# Side-chain swaps in a nanobody against a bacterial plasmid maintenance system killer protein

The nanobody covers a largely helical surface of its target, the bacterial plasmid maintenance system killer protein. A helix presents positively charged side chains beside a methionine and an alanine, and neighboring stretches add nonpolar patches, exposed backbone and further charges.

Target sequence: MIRSFIDKDAEKIWLGERSRRLPADIQLVARRKLRMLNAAAHLDDLRIPPANRLEALKGQQRGQYSIRINDQWRICFRWMEGDVVQVEIVDYH

Starting nanobody: EVQLVESGGGVVQPGGSLRLSCAASGFTLSKFIGYWYRQAAGIERELIASIFPNGSTAYVDSVKGRFTISRDNSENTMYLQMNSLRAEDTGLYYCAALGFSDDDYVAEYWGQGTLVTVSS

Predicted starting complex, target first:
């Protein structure tokens, strides 16, 4: 289950509000992906669908994972024994 | 036409059991993430259980050990077995299914809900 956000815009989207900072066209998909994060029992559940492109991050982001919203935007988070923490929506260019 | 249809709701005494069914038509349920939500009066809809295409399941703490989500792929139906029912389990129970494709298409389907009442 999702326990915390480090991104106020991601938290707004989770609560059913619109973010003014993020593109409007990603916010519905982002909310649906957040629902998927909240519902997962195991990290490998998030490999479904394959378009999530679940990735363990490296370097300064080591210990984080990401799933894809589209070619530009991803949701980053930490996985802690079935809980999801420090959720943020990031621009991946 | 795509549909999700819940059934099996009713009135039950505390400590009793019910089995809810969610029959899908127009799509293959096992390719989707399946959910059960419930809504008590005056409260927003809450996720209570999930089942993933790979068969993995998850539950919120308030139902762990009492409720079991399952899926029968040959009948294109998912179930919620509810045991040791309590008054706080009273509410409208919804099934839902969420799918994504490689082209980022998102499909989200909801049933109309089935009422569960736990009263002495």
């Amino acid at each position: 289950m999702i326990r915390s956000f480090i991104d106020k815009d991601a938290e707004k989207i989770w609560l059913g509000e619109r973010s003014r900072r993020l593109p409007a066209d990603i916010q519905l998909v982002a909310r649906r992906k957040l629902r998927m994060l909240n519902a997962a029992a195991h990290l490998d559940d998030l490999r479904i669908p394959p378009a999530n492109r679940l990735e363990a991050l490296k370097g300064q982001q080591r210990g984080q994972y990401s799933i894809r919203i589209n070619d530009q935007w991803r949701i980053c988070f930490r996985w802690m024994e079935g809980d999801v923490v420090q959720v943020e929506i990031v621009d991946y260019h | 036409e795509v549909q999700l249809v819940e059934s099996g709701g009713g009135v039950v005494q505390p400590g009793g059991s019910l089995r809810l069914s969610c029959a899908a038509s127009g799509f293959t349920l096992s390719k989707f993430i399946g959910y059960w939500y419930r809504q008590a009066a005056g409260i927003e809809r809450e996720l209570i259980a999930s089942i993933f295409p790979n068969g993995s399941t998850a539950y919120v703490d308030s139902v762990k050990g009492r409720f079991t989500i399952s899926r029968d792929n040959s009948e294109n139906t998912m179930y919620l077995q509810m045991n040791s029912l309590r008054a706080e389990d009273t509410g409208l129970y919804y099934c839902a299914a969420l799918g994504f494709s490689d082209d980022d298409y998102v499909a989200e389907y909801w049933g109309q809900g089935t009422l569960v009442t736990v009263s002495s």

All structures and outcomes here are computed, with each variant judged by a score of its predicted interface and none measured in the laboratory. Each variant is compared with the parent sequence, meaning the best design so far. Residues are numbered sequentially along each chain, without an antibody numbering scheme.

## A58N

With A58N, predicted binding is improved. In the binder's CDR2, alanine only rests against target A41. Asparagine lies against target A40 and A41 and hydrogen-bonds to the backbone of A39 and A40. Its amide probably helps by pairing with backbone groups, which a methyl group cannot do. N58 is carried forward.

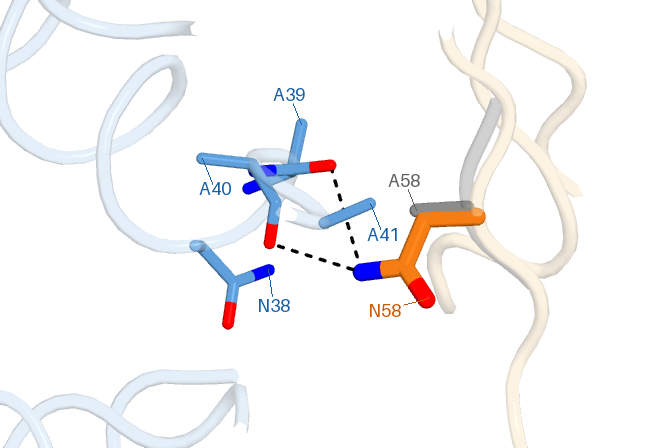
A58N beside target N38, A39, A40 and A41, with the old side chain in gray, the new one in orange and target residues in blue. Throughout, dashed lines are the polar contacts of just the one model drawn; the description keeps to bonds found in a majority of the models.

## F52V

The F52V variant ranks far lower. In the parent, this CDR2 ring spreads across target M36, A39, A40 and D45, whereas the variant has no reliably predicted binding arrangement. With the rest of the binder as it stands, the smaller valine may leave too much of that patch uncovered.

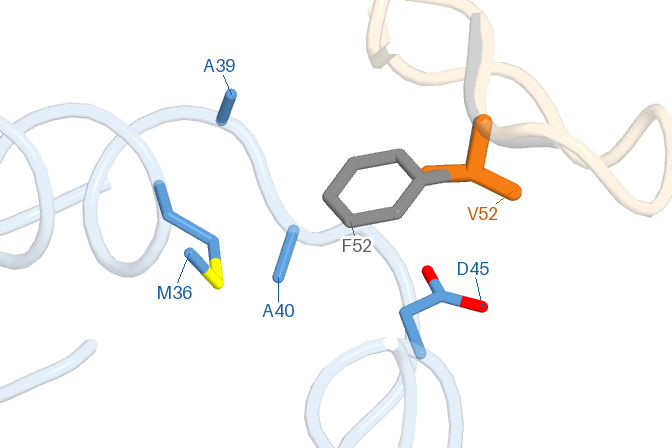
F52V laid onto the parent's pose, with target M36, A39, A40 and D45.

## F52L/A107V

F52L/A107V is far inferior by the score. It replaces the same ring and enlarges CDR3 residue A107, which only grazes target R32. The complex cannot be modelled with confidence, and either swap could be responsible.

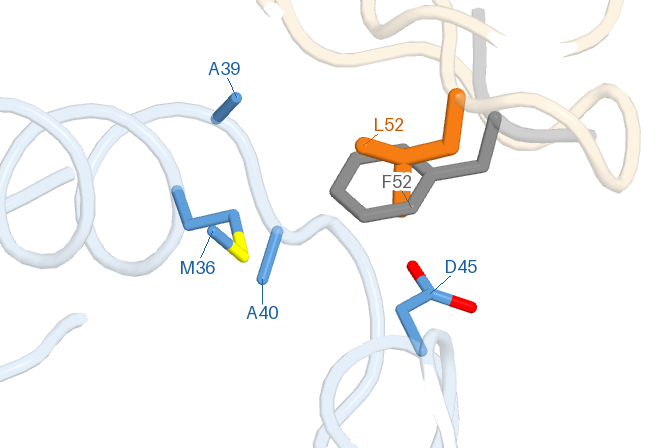
F52L near target M36, A39, A40 and D45.

## N58G

N58G sharply reduces predicted binding. Glycine gives up the hydrogen bonds to the backbone of target A39 and A40 and scarcely reaches A41. Binder N54 also loses its hydrogen bond to target D45, suggesting that N58 helps hold CDR2 in place.

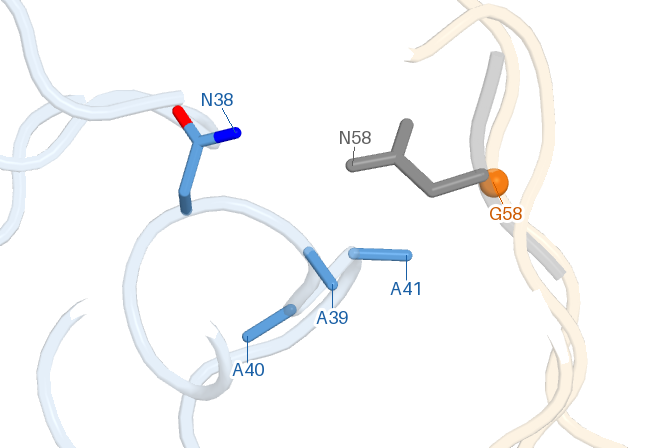
N58G alongside target N38, A39, A40 and A41.

## V106I

V106I leaves predicted binding essentially unchanged. Either side chain at this CDR3 position touches target R32 and K33, and the backbone hydrogen bond to R32 persists. Isoleucine also reaches target V29, and binder E108 gains a salt bridge to target R32. These extra contacts bring no clear advantage, so the parent sequence keeps valine.

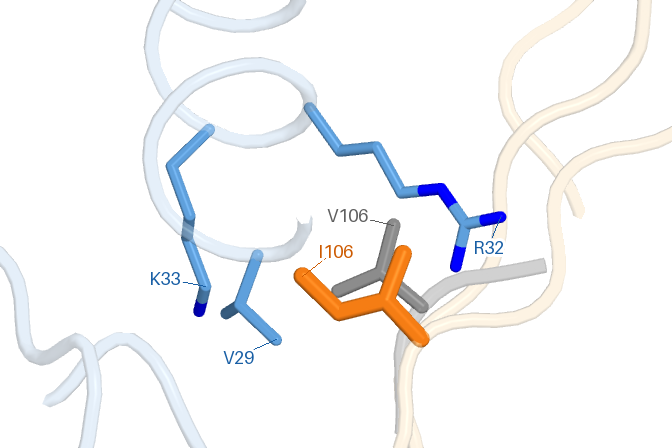
V106I with target V29, R32 and K33.

## S56N

The S56N variant is expected to be a weaker binder. Serine and asparagine at this CDR2 position both hydrogen-bond to target D45, so the contacts do not explain the drop. Serine stays.

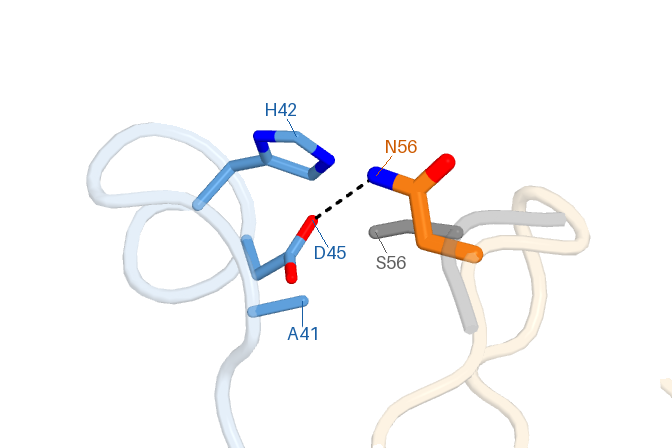
S56N near target A41, H42 and D45.

## I33D/P53L

I33D/P53L ranks far below the parent sequence. I33 in CDR1 normally touches target M36, and P53 in CDR2 touches target I48, but the variant's placement is uncertain. A charged aspartate against methionine is plausibly costly, and losing proline may loosen the loop, though the two effects cannot be separated.

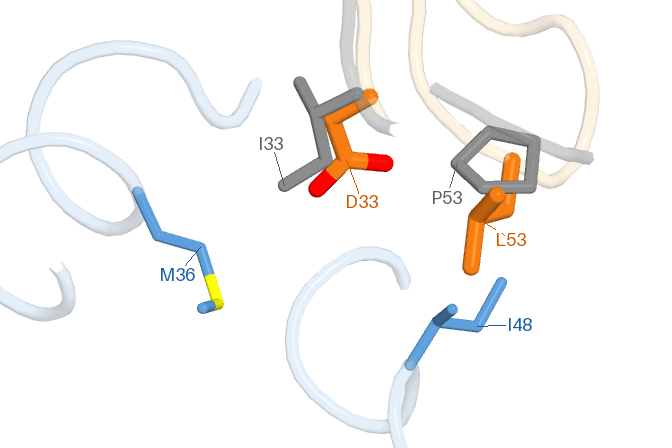
I33D/P53L laid onto the parent's pose, with target M36 and I48.

## P53Y/F100L

For P53Y/F100L, predicted binding is reduced. Tyrosine keeps the contact with target I48 and adds P49, while leucine in CDR3 retains target P49 but loses M36. Binder N54 also loses its hold on target D45 and I48. Either a disturbed CDR2 or poorer coverage of the methionine could account for the result.

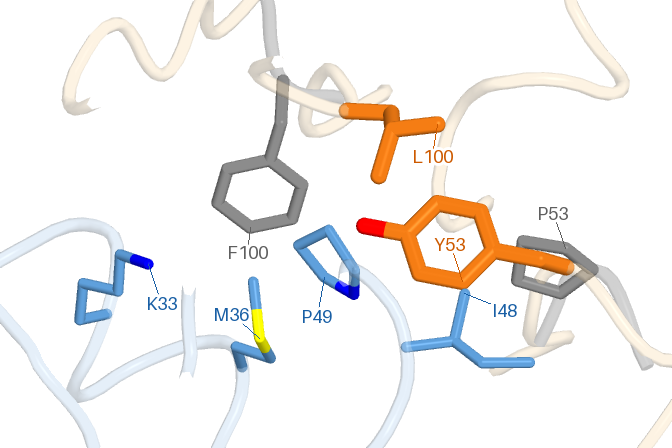
P53Y/F100L among target K33, M36, I48 and P49.

## N58P/D104I

N58P/D104I is expected to bind much more weakly, and it yields no dependable model of the complex. Proline lacks the amide that bonds to the backbone of target A39 and A40. Isoleucine cannot form the salt bridge that D104 in CDR3 makes with target R68. Either loss may be enough.

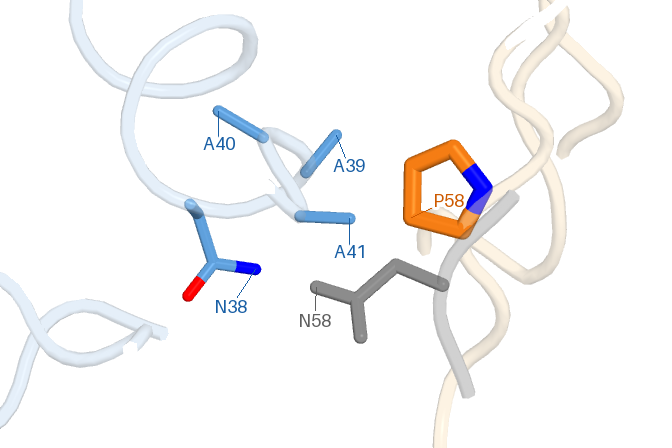
N58P beside target N38, A39, A40 and A41.

## S50R/A107T

By the score, S50R/A107T is far inferior. The small S50 in CDR2 hydrogen-bonds to the backbone of target A39, while binder A107 only brushes target R32. Arginine may be too bulky for serine's place, but the variant has no trustworthy pose and threonine could also contribute.

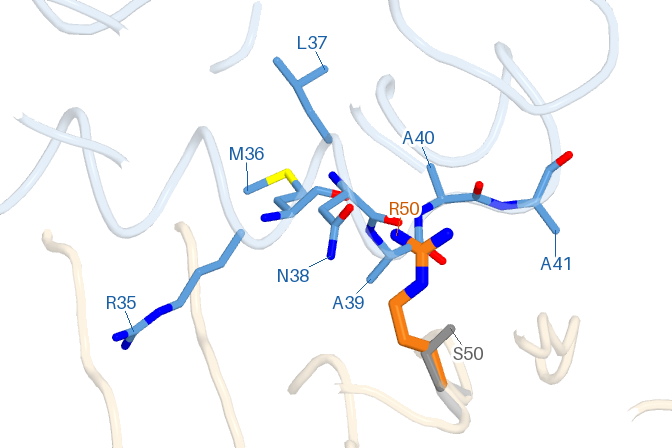
S50R laid onto the parent's pose, with the target stretch from R35 to A41.

## Y35W

Y35W ranks lower. The larger CDR1 ring keeps tyrosine's contact with target A39 and reaches target R35. Binder E108 gains a salt bridge to target R32, but both it and binder L98 lose their packing against that arginine. The added bulk may shift how the binder sits on the helix. The parent sequence still carries only A58N.

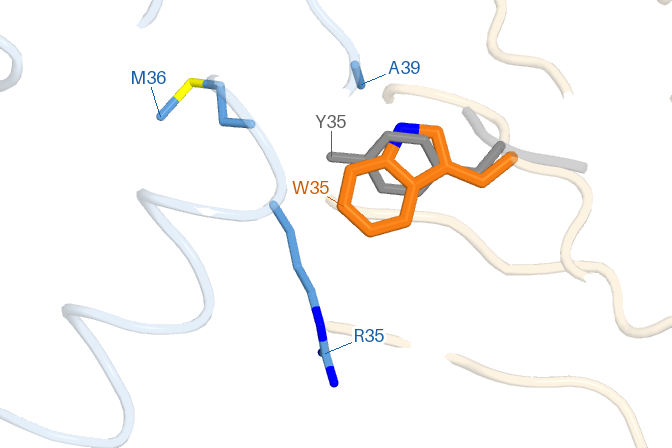
Y35W with target R35, M36 and A39.

## G99Y

G99Y is superior by the score. Neither glycine nor tyrosine at this CDR3 position touches the target consistently, but nearby contacts change. Binder F100 now meets target R32, binder D102 meets target A51, and binder V106 reaches target V29 while losing its backbone hydrogen bond to R32. The benefit is probably indirect, as replacing a flexible glycine can favor a different loop shape. Y99 joins N58 in the parent sequence.

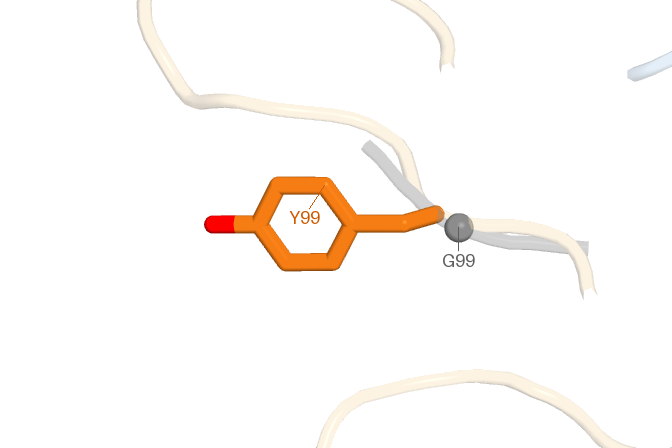
G99Y, with no target residue close enough to be drawn.

## F52V/E108D

The F52V/E108D variant is expected to be a stronger binder. Valine touches only target A39, giving up M36, A40 and D45. In CDR3, the shorter aspartate preserves glutamate's salt bridges to target R32 and R35 and its packing against R32.

Elsewhere, binder Y35 now lies against target R35 and hydrogen-bonds to its backbone, and framework Y37 also hydrogen-bonds to that arginine. In exchange, target A39 loses its contact with binder L47 and its hydrogen bond from binder S50, and binder N54 leaves target I48.

F52V alone ranks far lower in the earlier parent, so its effect appears to depend on context. Two shorter side chains may let the binder settle closer to target R35, but Y99 is now present too, and no single swap can take the credit. Both swaps are carried forward.

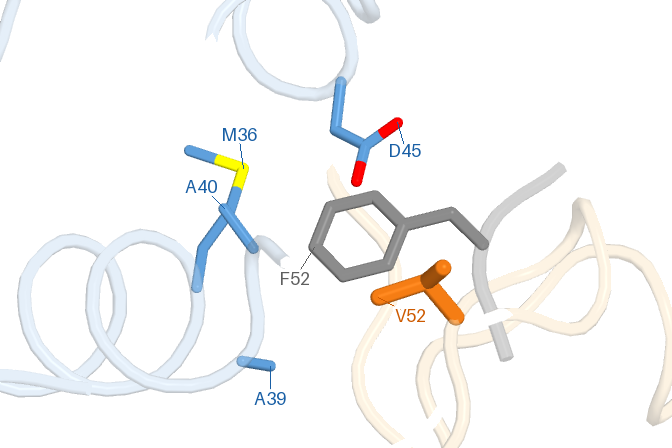
F52V beside target M36, A39, A40 and D45.

## D104G

Predicted binding is greatly reduced by D104G. Aspartate forms a salt bridge with target R68, whereas glycine makes no lasting contact. The lost charge pair is the likely cause, perhaps along with a more flexible CDR3.

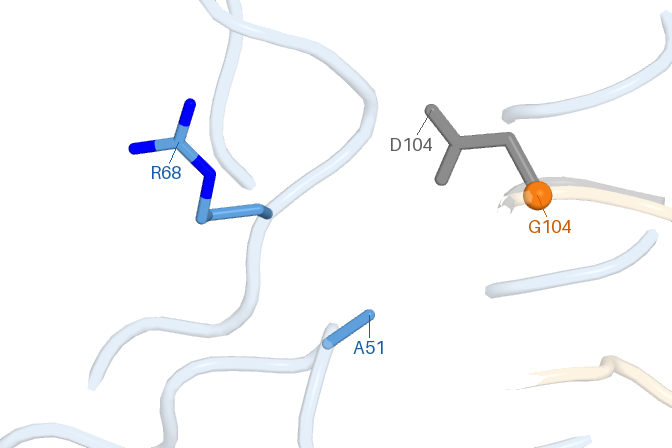
D104G with target A51 and R68.

## D102W

D102W ranks far lower. This CDR3 aspartate fits against target P50 and A51 and hydrogen-bonds to the A51 backbone. With tryptophan, the binder cannot be placed reliably, possibly because the large ring does not fit where a small polar group does.

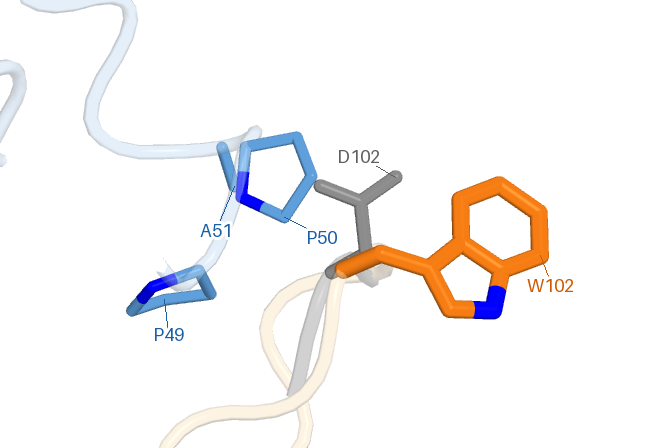
D102W near target P49, P50 and A51.

## L98F

L98F gives a much weaker predicted binder. Leucine in CDR3 lies against target R32 and R35, whose long side chains offer nonpolar surface as well as charge. The variant's contacts are uncertain, but a rigid ring may crowd these arginines. Leucine stays.

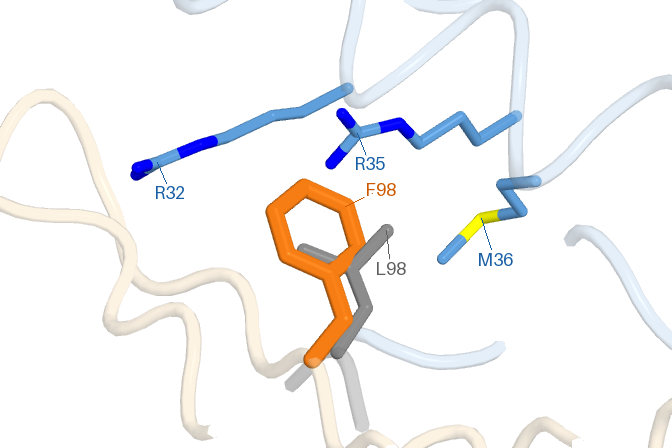
L98F with target R32, R35 and M36.

## The resulting design

The best design overall is F52V/A58N/G99Y/E108D, which ranks far higher than the start and has a confidently predicted interface.

Final nanobody: EVQLVESGGGVVQPGGSLRLSCAASGFTLSKFIGYWYRQAAGIERELIASIVPNGSTNYVDSVKGRFTISRDNSENTMYLQMNSLRAEDTGLYYCAALYFSDDDYVADYWGQGTLVTVSS

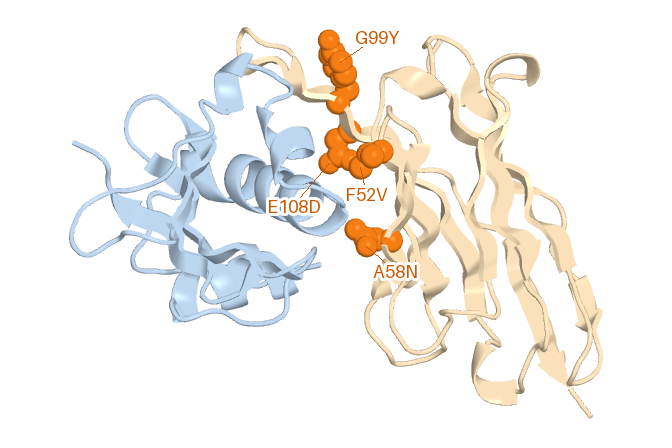
The whole final complex, with the target in pale blue, the binder in pale orange and the side chains that differ from the start as orange spheres.

## What this target wants from a binder

Along the target helix, the predictions favor an acidic side chain at binder position 108 to pair with target R32 and R35. Binder L98 lies against both arginines, and binder Y35 and Y37 hydrogen-bond to target R35. Nonpolar binder residues I33 and F100 cover target M36, while position 106 accepts valine or isoleucine.

Around the helix, they favor compact polar side chains on the binder: N58 for the backbone of target A39 and A40, D102 for the backbone of target A51, and D104 for the charge of target R68. Serine is preferred to asparagine at binder position 56, and tyrosine to glycine at 99, despite its lack of steady contact.

The predictions argue against removing the binder's N58 amide or D104 charge, and against larger aromatic side chains at its positions 35, 98 and 102. Valine at 52 is favored only in the variant that also has Y99 and D108, so those residues are best kept together.